# Reading a nanobody's interface with LppP, swap by swap

The nanobody in this tutorial covers a patch of strands on the Mycobacteriales lipoprotein LppP, together with the edge of a helix and some neighbouring loops. The strands offer mostly hydrophobic side chains and threonines, while the loops carry acidic ones.

The target sequence: MAAALATLPPDKKTGRPWNPTPEFSDYDPCADLSAVVVTVVDATRSSPDEALMFHRGQFVGTATPEAYPFTQLEAPASTDDLVVLTYRSRQSCDACEDGVLTVVGFQWQGDHVQMLDPPPEPWDSPP

The starting nanobody (VHH): QLQLVETGGGLVKPGGSLRLSCVVSGFPVNVYFMAWVRQAPGKELEWVSTIIVFGDKTYYEDSVRGRFTISTDNAKNTLYLQMSSLKPEDTAVYYCARSNQIDIDGHLIGAPWGQGTQVTVSS

Structure prediction before any mutation:
Amino acid sequence: MAAALATLPPDKKTGRPWNPTPEFSDYDPCADLSAVVVTVVDATRSSPDEALMFHRGQFVGTATPEAYPFTQLEAPASTDDLVVLTYRSRQSCDACEDGVLTVVGFQWQGDHVQMLDPPPEPWDSPP
Amino acid sequence: QLQLVETGGGLVKPGGSLRLSCVVSGFPVNVYFMAWVRQAPGKELEWVSTIIVFGDKTYYEDSVRGRFTISTDNAKNTLYLQMSSLKPEDTAVYYCARSNQIDIDGHLIGAPWGQGTQVTVSS
């Protein structure tokens, strides 16, 4: 966990380092793919999240090349080789439960993580 | 290859019941948002019901709430719509749909549909 965070630069949009305390985790050193979702230090509701991906306990990279706010790990949909994340976007306010919910599956494919679905647009872009 | 195949339609009298099935291939039903939509003769497509399996959430259009039940069987990769207390107004072609995006009202965004199955409710 801490070793994986040490490899990441601070979040580009906020300039803040990543908080080592997970928001969500299904980390499993026996699983082909599992994830830990973190946010930045001193986060607010709209702060970016990043999902750290692990193959059998080894950090293999982040889920997306850029961080997104409002990321959740869907453990009931996740399996030994599949991590399912949801992203909320286009809310009318940061605390609002409206907007669009996007599901992205990530699958271990023997030597890499494959993103199975398109992620949302970058969080500061128009719809 | 992604495929959605609807079955179970037919002719039924008012007050009757039918169960529609949507067999899905190419992706697991429990990862995505799945929905039923319908199109009555001369009308636009109408959203009927949506299920989010991993979140244990179901959504229904007001006119079908309490009469229709959406569900999945993940082992068979199949989406169902159990329809009860059928009315002539329920006559339509019913389509299943899937998407990785959903709005707050439970409507799928950018969803492809199956071929449809005809439901006719008539005396």

Residues are numbered sequentially along each chain, without an antibody scheme. At the start, the binder's CDR3 residues N100, I102 and I104 form backbone hydrogen bonds with target V103, L101 and G99, much as one strand pairs with another.

All structures and effects on binding here are computed from a model's assessment of the interface, not measured. Each candidate makes one swap in the parent, the best design so far, and is compared with it.

## Q101->Y

Would dropping Q101->Y from the panel mean missing a better binder? No, predicted binding falls sharply.

In CDR3, the binder's Q101 rests against target V100 and T102 and hydrogen-bonds to the latter. With tyrosine, the complex cannot be modelled reliably, so there are no new contacts to read. The ring may be too bulky or rigid for this spot. Glutamine stays.

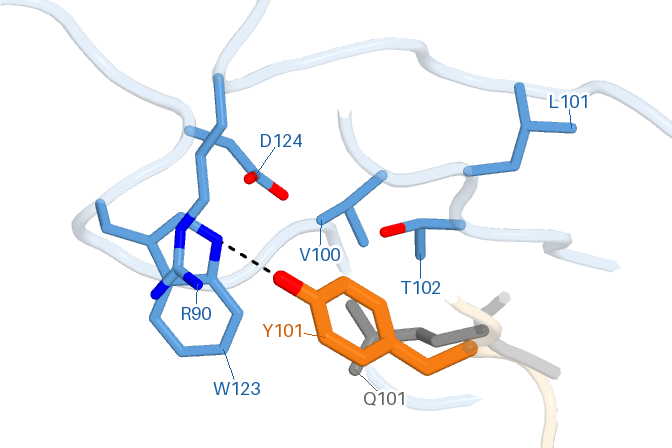
Q101->Y, with the old side chain in gray, the new one in orange and target residues, including V100, L101 and T102, in blue. In every panel, a dashed line is a polar contact in that particular model; the text counts only contacts that most of the models share.

## I102->V

Is I102->V tolerated without loss of affinity? Yes, and predicted affinity even improves.

This CDR3 position keeps its backbone hydrogen bond to target L101, although the smaller valine gives up isoleucine's packing on that residue. Elsewhere, binder Y32 gains contact with target V103. The nanobody may settle a little differently, but the contacts offer no clear cause. This candidate becomes the parent.

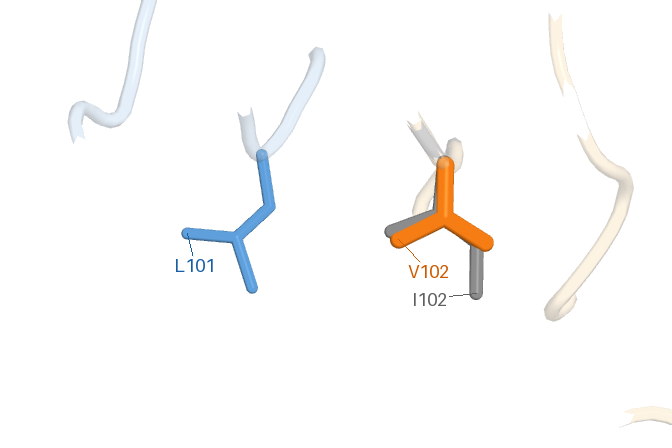
I102->V beside target L101.

## V31->I

Does V31->I reduce the binder's affinity for the target? Yes, it is predicted to.

Binder V31, in CDR1, sits against V84 on a target strand. Isoleucine loses that contact and only grazes target A77 and V103, while binder Y32 no longer packs against V103. The extra carbon seems to disturb a close fit, and the parent keeps valine.

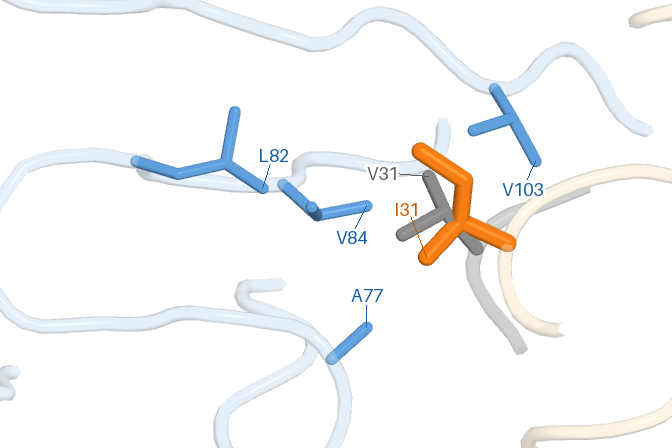
V31->I among target A77, L82, V84 and V103.

## I104->S

In what direction, if any, does I104->S move binding? Upward, according to the prediction.

In the parent, the CDR3 residue I104 touches target D98 but lacks the backbone hydrogen bond to target G99 seen at the start. Serine makes both contacts. A polar residue plausibly suits this acidic loop better than a branched hydrophobic one, and may let the backbones pair more easily. The swap is carried forward.

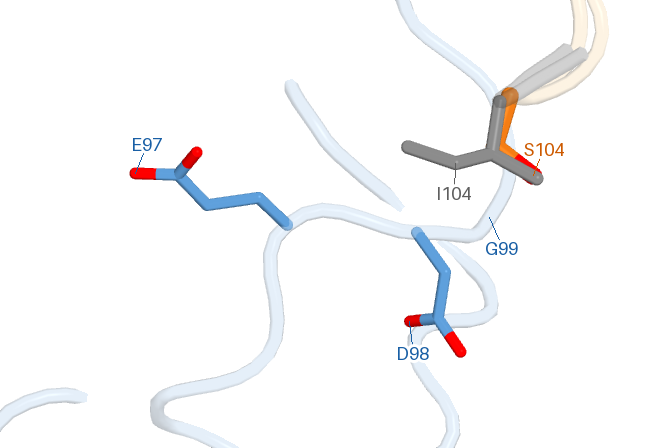
I104->S next to target E97, D98 and G99.

## G55->R

Does G55->R favour binding or disfavour it? The model says it favours it.

Glycine at this CDR2 position makes no lasting contact with the target. Arginine reaches across to form hydrogen bonds with target Q72 and T86 and a salt bridge with target E74. It also approaches the target's positively charged R88, but the new polar contacts appear to outweigh any repulsion. R55 joins V102 and S104 in the parent.

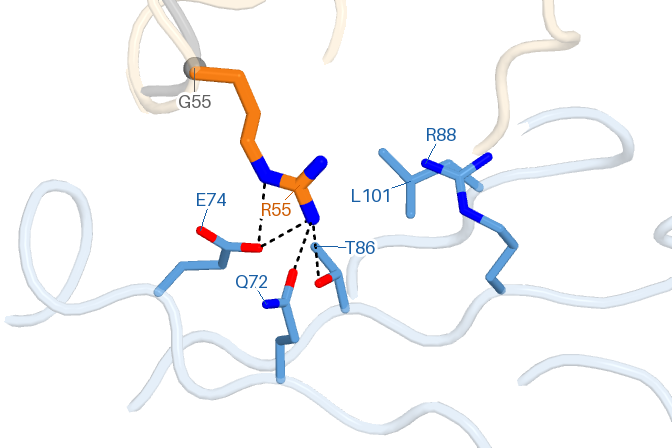
G55->R with target Q72, E74, T86 and R88.

## S104->N

Does S104->N make the nanobody a weaker binder? No, predicted binding is essentially unchanged.

Like serine, asparagine lies against target D98 and pairs its backbone with target G99. The larger polar side chain adds no new contact, and serine remains.

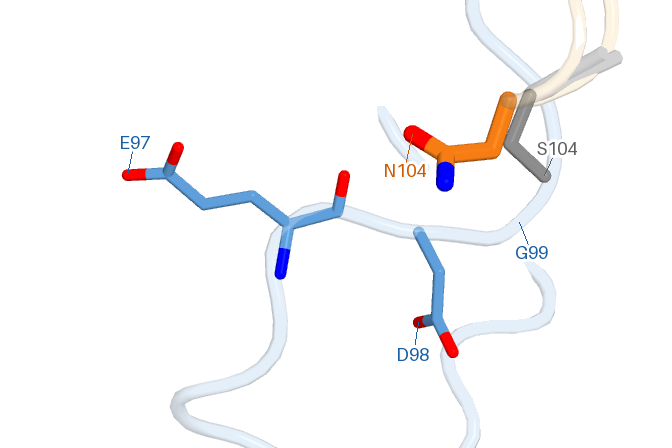
S104->N beside target E97, D98 and G99.

## I109->M

If we leave out I109->M, do we miss a better binder? No, it is expected to bind about as well as the parent.

Both side chains at this CDR3 position lean on target V100. That hydrophobic contact apparently accepts either a branched or a flexible partner. The parent retains isoleucine.

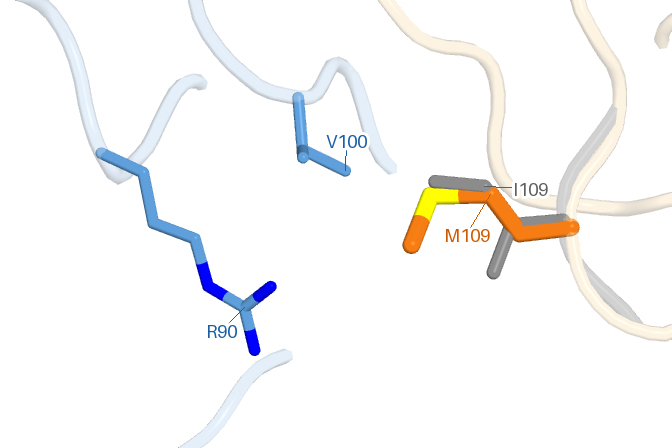
I109->M near target R90 and V100.

## V102->I

Can the parent take V102->I without losing affinity? Yes, computed affinity stays about level.

The backbone hydrogen bond to target L101 persists, and isoleucine does not recover its earlier packing there. Since this reverses a swap that helped, valine's advantage seems to depend on the rest of the binder, which now includes S104 and R55. Valine is kept.

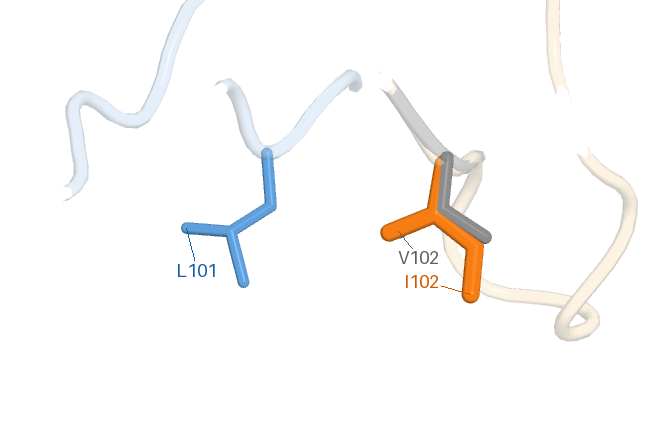
V102->I alongside target L101.

## V53->A

Does V53->A lower affinity for LppP? No, the prediction leaves it much as it is.

Neither valine nor alanine at this CDR2 position holds a steady contact with the target, which probably explains why trimming the side chain matters so little. The parent is unchanged.

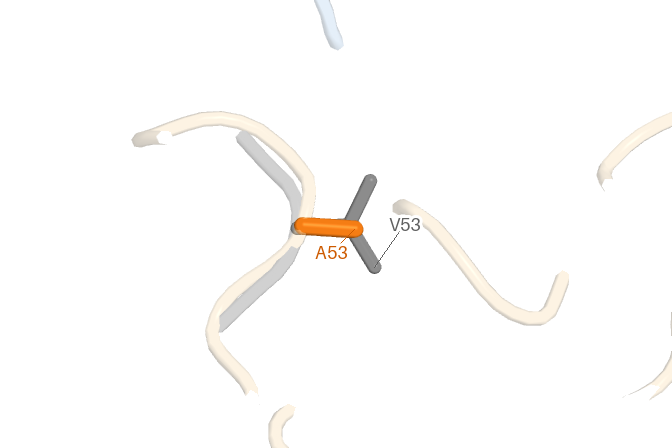
V53->A, with no target residue close enough to be drawn.

## N30->G

Which way, if either, does N30->G shift binding? Neither, as modelled binding stays roughly put.

Binder N30, in CDR1, only brushes P76 and A77 on the target's helix, and glycine retains a faint touch on A77. There appears to be little to lose at this edge of the interface. Asparagine stays.

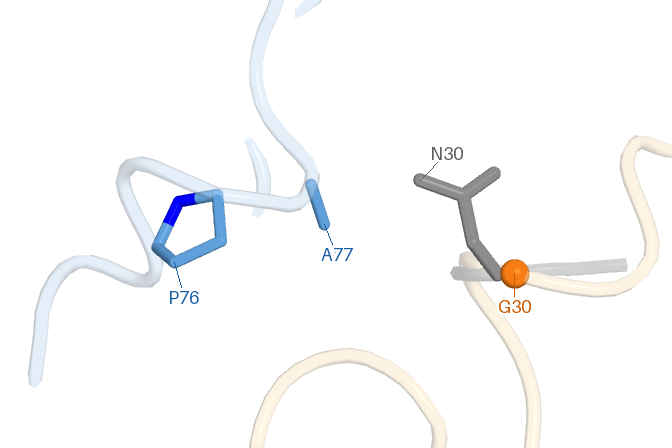
N30->G by target P76 and A77.

## N100->S

Does N100->S help binding or hinder it? Neither, it seems from the prediction.

Binder N100 pairs its backbone with target V103, makes further hydrogen bonds to the backbone of target V103 and P118, and packs against target V103 and D117. Serine keeps only the backbone pairing and the D117 contact, and binder F54 also loses touch with V103. The surviving contacts may be the ones that matter most. The swap is not carried forward.

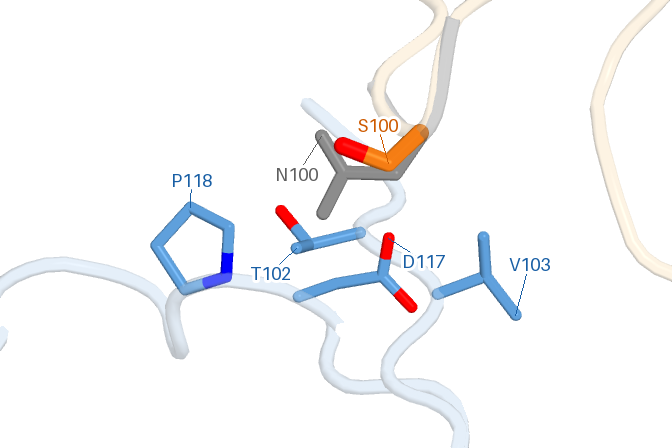
N100->S with target T102, V103, D117 and P118.

## Q101->L

Is the nanobody a weaker binder with Q101->L? No, its predicted binding is about the same.

Leucine preserves glutamine's packing against target V100 and T102 but cannot hydrogen-bond to T102. That bond therefore looks dispensable, which points to size or shape as tyrosine's problem here. The parent keeps glutamine.

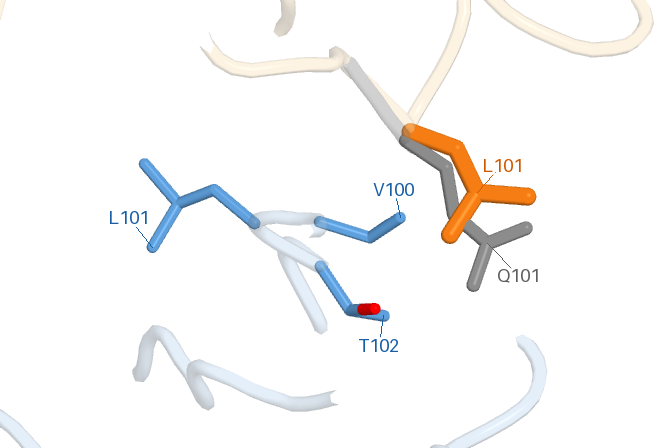
Q101->L beside target V100, L101 and T102.

## S104->K

Would passing over S104->K cost us a better binder? No, it is computed to bind much like the parent.

You might expect lysine to profit from the target's acidic E97 and D98, but no salt bridge appears. It simply repeats serine's contact with target D98 and backbone bond to target G99. Serine stays in place.

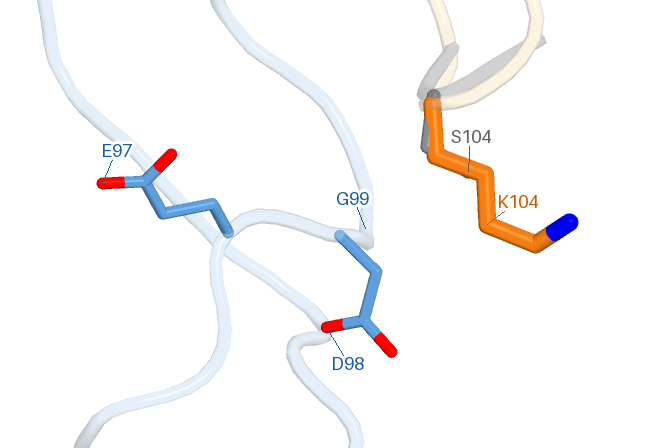
S104->K near target E97, D98 and G99.

## R55->H

Does affinity survive R55->H? Yes, with little predicted change.

Histidine trades arginine's salt bridge and hydrogen bonds for packing and a hydrogen bond with target E74. The like-charge encounter with target R88 disappears, as does binder F54's contact with target V103. Both residues engage E74 where glycine does not, which may be what counts. Arginine is retained.

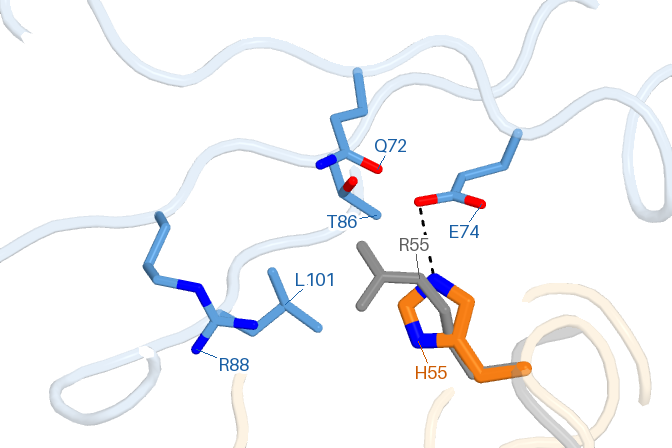
R55->H among target Q72, E74, T86 and R88.

## Y32->L

Does Y32->L reduce affinity for the target? Yes, modelled affinity drops.

Binder Y32, in CDR1, packs against target V103 and D117 and hydrogen-bonds to D117. Leucine, with neither ring nor hydroxyl, only skims the two. Binder F27 picks up a contact with target L116, apparently too little to compensate. Tyrosine stays.

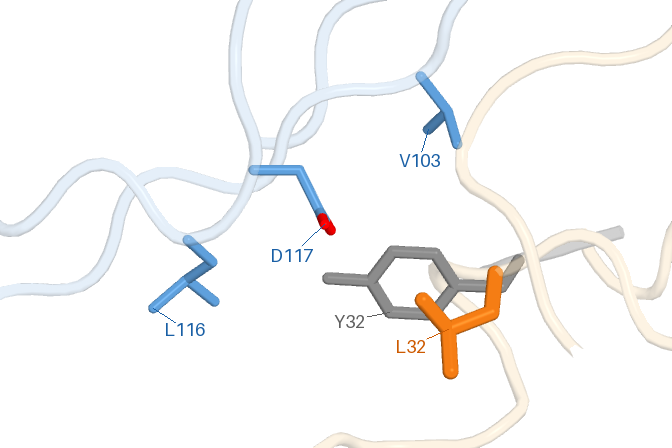
Y32->L with target V103, L116 and D117.

## What LppP wants from a binder

The best design of the series carries G55->R + I102->V + I104->S. It is predicted to bind far better than the start, and its interface is modelled with confidence.

Its sequence: QLQLVETGGGLVKPGGSLRLSCVVSGFPVNVYFMAWVRQAPGKELEWVSTIIVFRDKTYYEDSVRGRFTISTDNAKNTLYLQMSSLKPEDTAVYYCARSNQVDSDGHLIGAPWGQGTQVTVSS

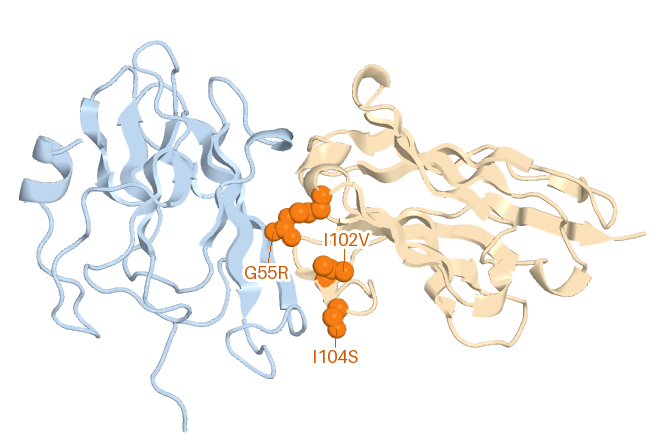
The whole final complex, with the target in pale blue, the binder in pale orange and the side chains that differ from the start as orange spheres.

The predictions favour a CDR3 whose backbone at positions 100, 102 and 104 pairs with target V103, L101 and G99. Side chains there have some freedom: asparagine or serine at 100, valine or (in the final setting) isoleucine at 102, and polar serine, asparagine or lysine at 104. Target V100 is covered comparably by glutamine or leucine at binder position 101 and by isoleucine or methionine at 109.

Outside CDR3, they favour valine at 31 against target V84, tyrosine at 32 spanning target V103 and D117, and arginine or histidine at 55 to engage target E74. Binder F33 and F54 add aromatic packing around target V103, and binder R98 forms a salt bridge with target D117, though no swap tests these three. Binder positions 30 and 53 tolerate smaller residues.

The choices predicted to be worth avoiding are tyrosine at 101 above all, then isoleucine at 31 or 104, leucine at 32 and glycine at 55.